Substitutions in a nanobody directed at a RelE/ParE family toxin

A helix-borne phenylalanine, set among leucines, amides and acidic side chains, marked the site studied on a type II toxin-antitoxin system RelE/ParE family toxin from a Verrucomicrobiota bacterium. All structures and binding effects described here were computed, not measured.

Target sequence: MGLEIRLTKRAEEDLNEIFNYVAQDNPDAAERFAQRLLKRTEILRTFPNAGRTFRKRERIRRLVEGPILILYTVHLQARQVEIRRFWHGARGTPKGDDI

Starting nanobody: QVQLQESGGGLVQPGGSLRLSCAASGFTFMILLERWYRQAPGEEREFVAFIVVGGGYTNYADSVKGRFTISRDNGKNTLYLQMNSLKPEDTAVYFCVAFSPFEGLSWGQGTQVTVSS

Predicted structure:
Amino acid sequence: MGLEIRLTKRAEEDLNEIFNYVAQDNPDAAERFAQRLLKRTEILRTFPNAGRTFRKRERIRRLVEGPILILYTVHLQARQVEIRRFWHGARGTPKGDDI
Amino acid sequence: QVQLQESGGGLVQPGGSLRLSCAASGFTFMILLERWYRQAPGEEREFVAFIVVGGGYTNYADSVKGRFTISRDNGKNTLYLQMNSLKPEDTAVYFCVAFSPFEGLSWGQGTQVTVSS
Repeated sequence: MGLEIRLTKRAEEDLNEIFNYVAQDNPDAAERFAQRLLKRTEILRTFPNAGRTFRKRERIRRLVEGPILILYTVHLQARQVEIRRFWHGARGTPKGDDI
Repeated sequence: QVQLQESGGGLVQPGGSLRLSCAASGFTFMILLERWYRQAPGEEREFVAFIVVGGGYTNYADSVKGRFTISRDNGKNTLYLQMNSLKPEDTAVYFCVAFSPFEGLSWGQGTQVTVSS
């Protein structure tokens, strides 16, 4: 029995922004990329610690998919993994207020 | 459940206009892109137009550019296709298609447009 994956509102907005950027020129590629990002998170249902520690105090971990950092936290009592951000690496390193 | 419901099709004379609607419901995540496709009897489905929901960017097949306009009422979660200057070759079943990352592509049942004298 795996953990549930949930996106924060900020993560949903991030996915929307990434999608919009790609879809203007290539909507099929945007669809594939958005699905690839979500698919990348599926491992976290079984292996929530698969991502590297990003911010230890805030318990934030990260996965990488192409240019995108997937920032998440694990909530074992609720049996959930919370995806907090889809962050494009070209924006530099996300700060605490960004997560 | 995910549902897309088209309406607004019908019979119209060459040079006429129709407005198609597609109401969307049941999605667990926002719809990111919507398209119209059409299919004439015995032919493969043909792209007509798309709209990127979040940014409002649109694009059209060359065969309809200047005559058709795709738009969306985000408050009603409803996609539209305004079809002007209709020609017999526009005769087809028109399908709306929505993309959401959780559901993937979802297709409507289609609405018939017939352009004939």

Residues were numbered sequentially along each chain, without an antibody scheme. In the starting model, nanobody Leu32, Leu33, Val52 and Phe99 surrounded target Phe19, while nanobody Arg35 formed salt bridges with target Asp28 and Glu31. Each candidate carried substitutions in the nanobody and was compared with the parent, the best design at that point.

(1) The predicted effect of p.Phe29Gly on binding was an improvement. In CDR1, Phe29 had rested against target Leu7, Glu12 and Leu15, whereas glycine made no lasting contact. Nanobody Phe102 now reached target Leu7, and Val52 lost target Ala23. Removing one ring may have let another settle more comfortably. This candidate became the parent.

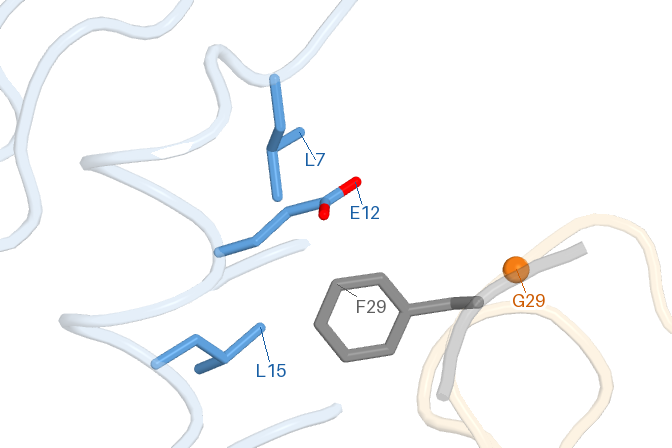
The p.Phe29Gly site, with the old residue in gray, the new in orange, and target Leu7, Glu12 and Leu15 in blue. These views use one predicted model apiece and draw its polar contacts as dashes; some don't hold up in repeat predictions, and the text doesn't count them.

(2) With p.Val52Thr and p.Gly54Ser swapped in, the nanobody ended up a much weaker predicted binder. In CDR2, Val52 had packed against target Phe19 and Asn20, and Gly54 had grazed target Asn16 and Asn20. The candidate could not be placed reliably, so its contacts were unknown, and this comparison did not separate the two substitutions.

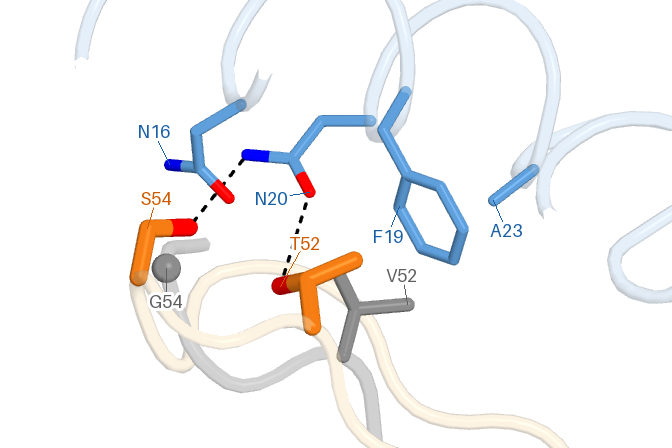
Substitutions p.Val52Thr and p.Gly54Ser with target Asn16, Phe19, Asn20 and Ala23.

(3) According to the structural model, p.Phe50Val greatly decreased binding. The CDR2 ring had covered target Pro27, but the shorter valine held no target contact. Nanobody Tyr57 picked up that proline, while Val52 moved from target Phe19 and Asn20 to Ala23. Aromatic rings stack well on proline, and losing this pairing probably unsettled its neighbours.

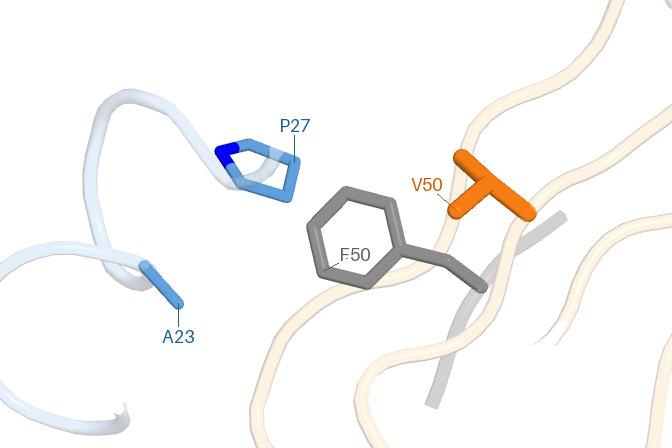
Substitution p.Phe50Val with target Ala23 and Pro27.

(4) With p.Leu33Tyr and p.Phe99Ala in place, predicted binding fell sharply. CDR1 Leu33 had touched target Phe19 and Pro27, and CDR3 Phe99 had spanned target Phe19, Glu31, Ala34 and Gln35. No dependable complex emerged. Crowding by tyrosine, a cavity left by alanine, or both could have been responsible.

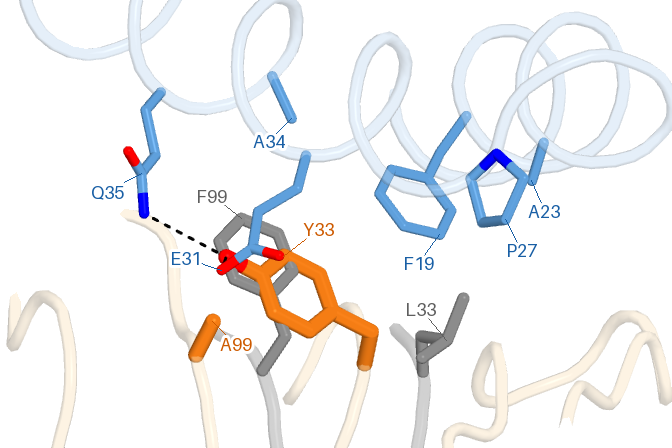
Substitutions p.Leu33Tyr and p.Phe99Ala with target residues including Phe19, Pro27, Glu31 and Gln35.

(5) For p.Leu32Gly with p.Tyr57Ile, modelled binding deteriorated severely. CDR1 Leu32 had leaned on target Phe19, while CDR2 Tyr57 had lain against target Gln24 and hydrogen-bonded to its backbone. The new binding mode was uncertain. Glycine offered no packing surface and isoleucine no hydroxyl, but neither loss was tested alone.

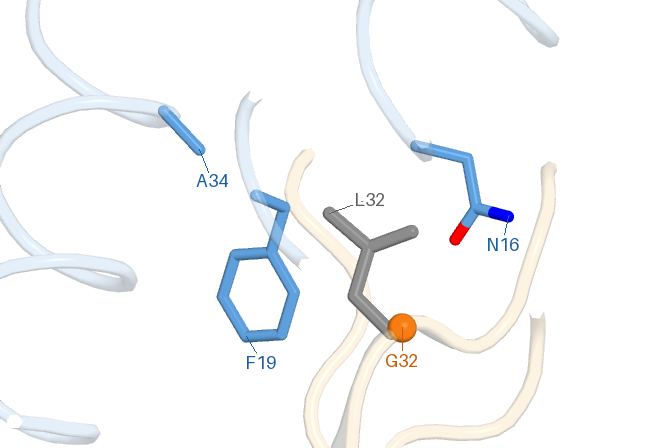
Substitution p.Leu32Gly with target Asn16, Phe19 and Ala34.

(6) The computed effect of p.Met30Ile, judged against the parent, was a reduction in binding. Met30 in CDR1 had extended across target Glu12, Leu15 and Asn16, of which isoleucine retained only Glu12. The shorter, branched side chain apparently followed this helix less well than flexible methionine.

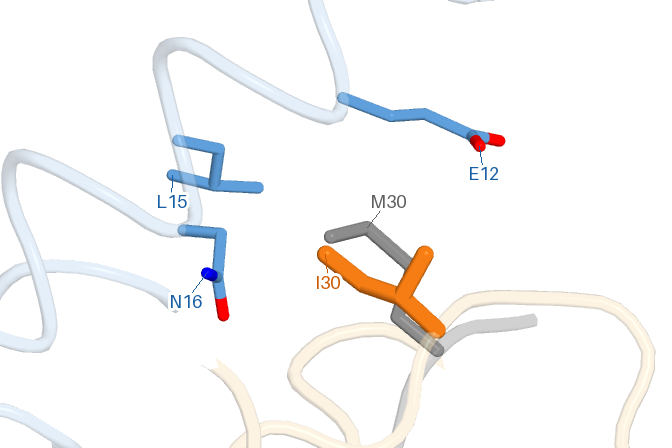
Substitution p.Met30Ile with target Glu12, Leu15 and Asn16.

(7) Introducing p.Tyr57Arg and p.Pro101Ala left a far weaker binder in the prediction. Tyr57 had engaged target Gln24, and Pro101 in CDR3 had sat against target Ala34 and Leu38. Without a trustworthy model of the new complex, the effects of added charge and a potentially looser loop could not be distinguished.

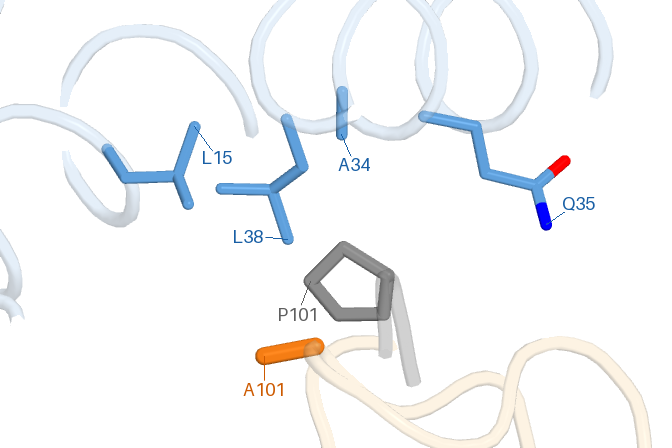
Substitution p.Pro101Ala, superimposed on the parent's pose, with target Leu15, Ala34, Gln35 and Leu38.

(8) In the model, p.Gly55Pro together with p.Phe99Tyr greatly decreased binding. Proline in CDR2 packed against target Asn20, which glycine had only brushed. Tyr99 kept target Phe19, Glu31 and Gln35 and hydrogen-bonded to the last, but lost Ala34. Among other rearrangements, nanobody Val52 left target Phe19 and Asn20, and Met30 left target Glu12. The new contacts seemingly failed to repay this disturbance, though neither substitution was isolated.

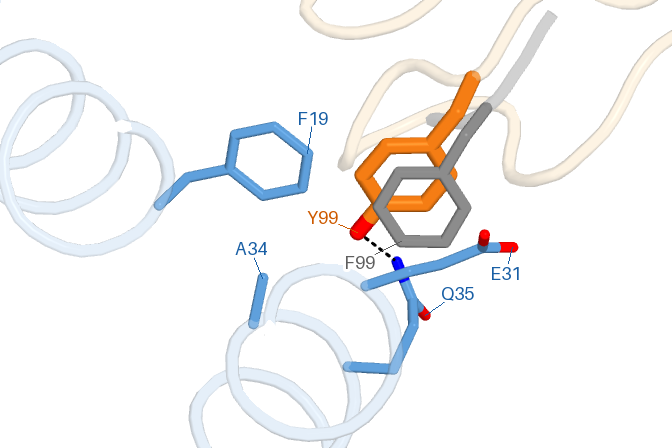
Substitution p.Phe99Tyr with target Phe19, Glu31, Ala34 and Gln35.

(9) With p.Val52Thr alone in place, expected binding fell steeply. Valine had contacted target Phe19 and Asn20, whereas the threonine candidate had no reliable placement. Exchanging a methyl for a hydroxyl beside an aromatic ring may have been costly in this parent, and could have sufficed to account for candidate 2.

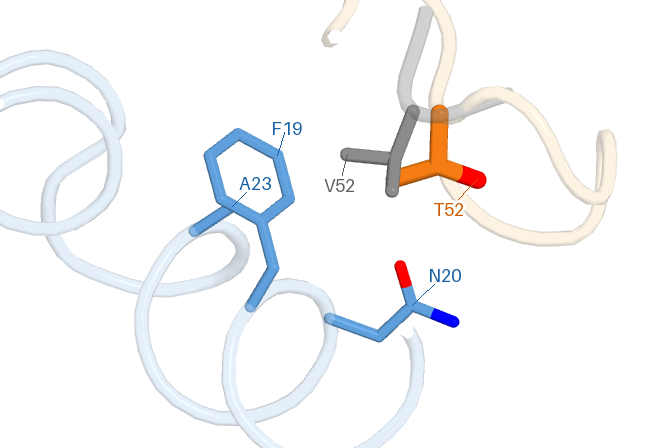
Substitution p.Val52Thr, superimposed on the parent's pose, with target Phe19, Asn20 and Ala23.

(10) For p.Val52Thr with p.Gly55Asn, predicted binding improved over the parent. Thr52 only skimmed target Phe19, Asn20 and Ala23, but Asn55 settled against target Asn20. Comparison with candidate 9 pointed to asparagine as the decisive difference, perhaps because its amide gave CDR2 another hold on this polar patch. It was never tested with Val52. Both substitutions passed into the new parent.

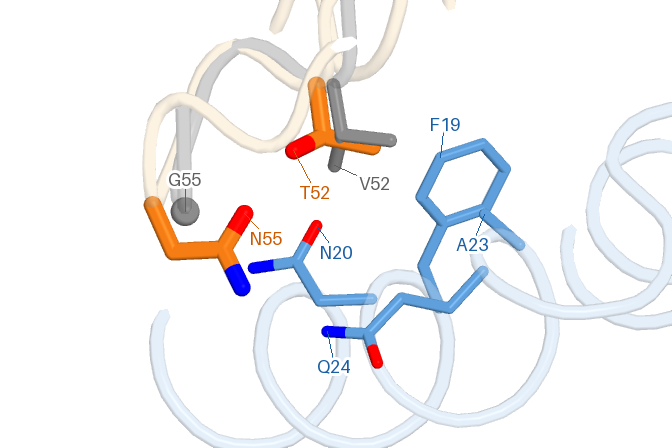
Substitutions p.Val52Thr and p.Gly55Asn with target Phe19, Asn20, Ala23 and Gln24.

(11) The modelled effect of p.Leu105Phe on binding was roughly neutral. Leu105 in CDR3 had scarcely reached target Glu31, and phenylalanine made fuller contact with it. A ring against a charged side chain presumably offered little hydrophobic benefit. The parent was retained.

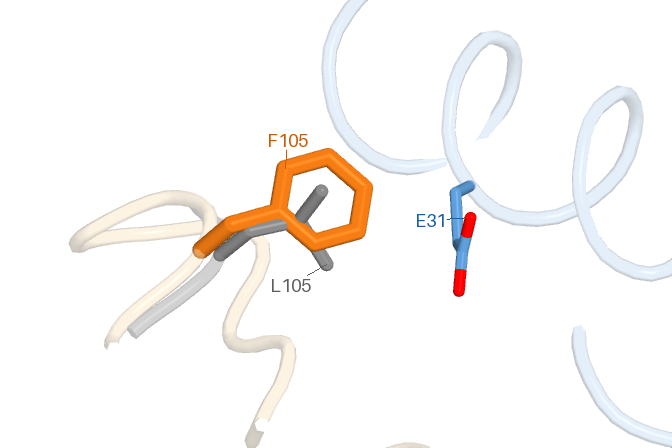
Substitution p.Leu105Phe with target Glu31.

(12) With p.Pro101Ala swapped in, the nanobody ended up a weaker predicted binder. Alanine preserved the contacts with target Ala34 and Leu38, and nanobody Met30 gained target Leu15, so the contacts did not explain the decline. Proline's restraint on the CDR3 backbone may have mattered.

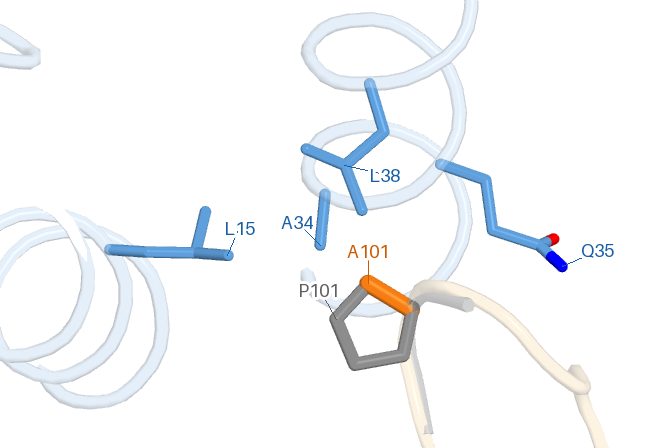
Substitution p.Pro101Ala with target Leu15, Ala34, Gln35 and Leu38.

(13) According to the model, p.Leu32Trp strongly decreased binding. Tryptophan added target Leu15 to leucine's partners, Asn16 and Phe19, but the nanobody shifted. Its Glu34 hydrogen-bonded to target Asn16 and Asn20, its Leu33 lost target Phe19, and its Arg35 traded the salt bridges for a hydrogen bond to target Asn20. The bulky indole probably pushed the nanobody out of a better arrangement.

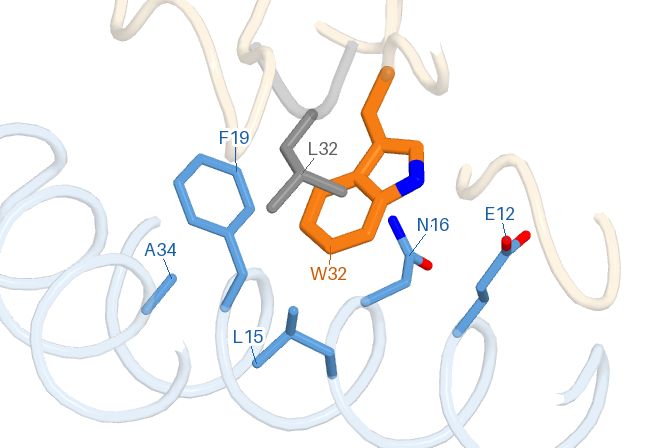
Substitution p.Leu32Trp with target Glu12, Leu15, Asn16, Phe19 and Ala34.

(14) With p.Gly54Asp in place, computed binding stayed about level. Where glycine had made only glancing contact, aspartate lay against target Asn16 and hydrogen-bonded to target Asn20. The cost of removing water from these polar groups may have cancelled the gain. The substitution was not kept.

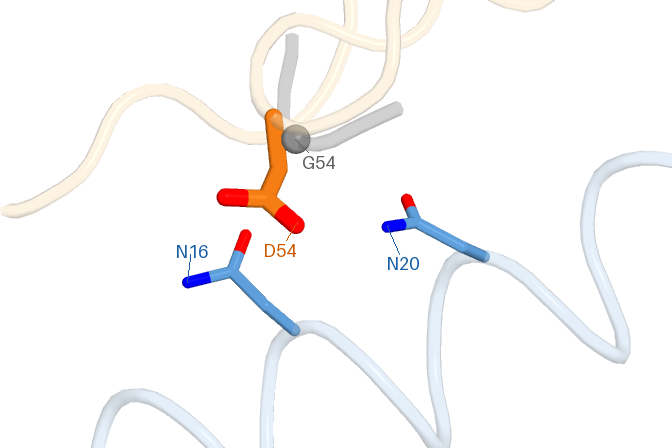
Substitution p.Gly54Asp with target Asn16 and Asn20.

(15) For p.Gly54Ser with p.Tyr57Gln, predicted binding held roughly steady. Ser54 hydrogen-bonded to target Asn16 and Asn20, and Gln57 maintained the contact with target Gln24. Target Asn20 also gained packing from nanobody Thr52 and a hydrogen bond from Asn55. A ring at position 57 thus appeared dispensable, at least alongside Ser54, but the added bonds brought no net advantage and the parent remained.

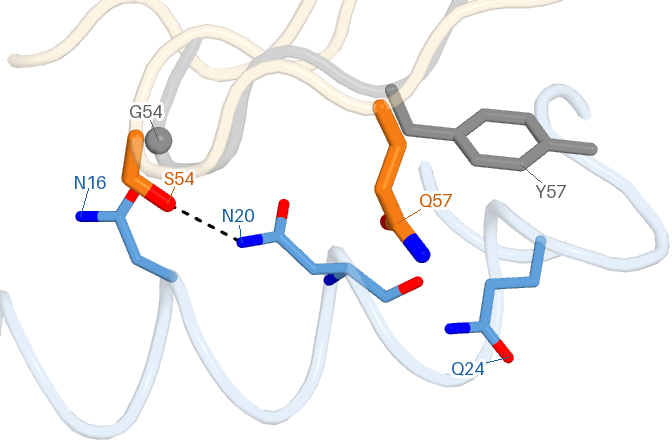
Substitutions p.Gly54Ser and p.Tyr57Gln with target Asn16, Asn20 and Gln24.

(16) The predicted effect of p.Leu33Phe was a large reduction in binding. Leu33 had fitted against target Phe19, and no credible complex was obtained with phenylalanine. This suggested too little room for a rigid ring, consistent with candidate 4, which carried tyrosine here.

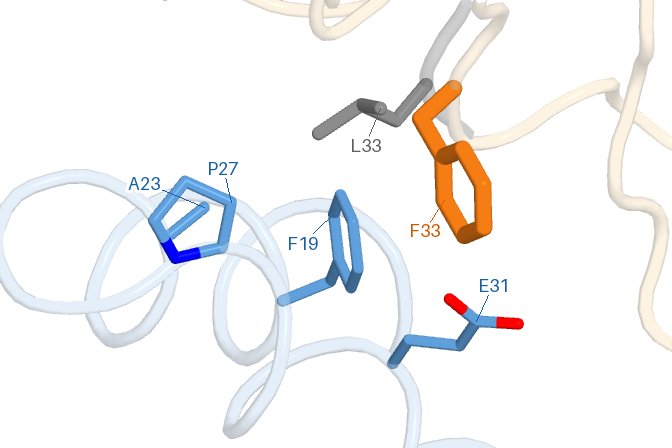
Substitution p.Leu33Phe with target Phe19, Ala23, Pro27 and Glu31.

The best design overall was candidate 10, which carried p.Phe29Gly, p.Val52Thr and p.Gly55Asn and was predicted to bind better than the starting nanobody, with a confidently modelled interface.

Final sequence: QVQLQESGGGLVQPGGSLRLSCAASGFTGMILLERWYRQAPGEEREFVAFITVGNGYTNYADSVKGRFTISRDNGKNTLYLQMNSLKPEDTAVYFCVAFSPFEGLSWGQGTQVTVSS

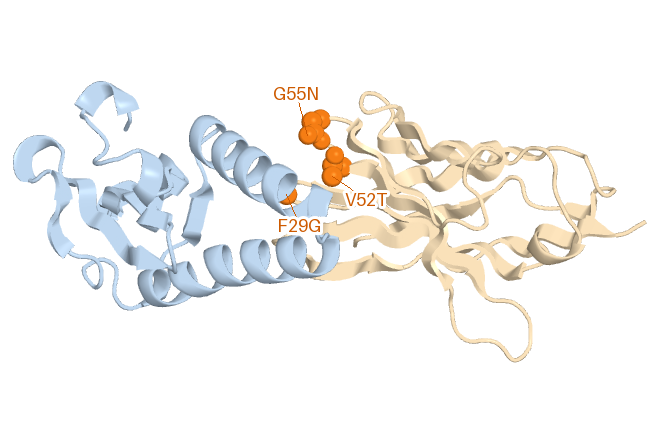
The final complex, with the target in pale blue, the nanobody in pale orange, and side chains differing from the start as orange spheres.

Taken together, the predictions favored a closely fitted hydrophobic surround for target Phe19, made of nanobody Leu32, Leu33 and Phe99. Around it, they favored an aromatic ring at nanobody position 50 for target Pro27, flexible methionine at 30 for target Glu12, and proline at 101 for target Ala34 and Leu38. Nanobody Arg35 paired with target Asp28 and Glu31, and Phe102 covered target Leu7 and Leu38, although neither was varied. Glycine was preferred to phenylalanine at nanobody position 29, and threonine at 52 was favored only with asparagine at 55, facing target Asn20.

The predictions disfavored aromatic replacements at nanobody positions 32 and 33, valine at 50, isoleucine at 30 and alanine at 101. Changes at 99 also fared badly, but were only tested in pairs. Extra contacts from positions 54 and 105 left predicted binding about unchanged, suggesting that fit around the central phenylalanine mattered more than simply adding contacts.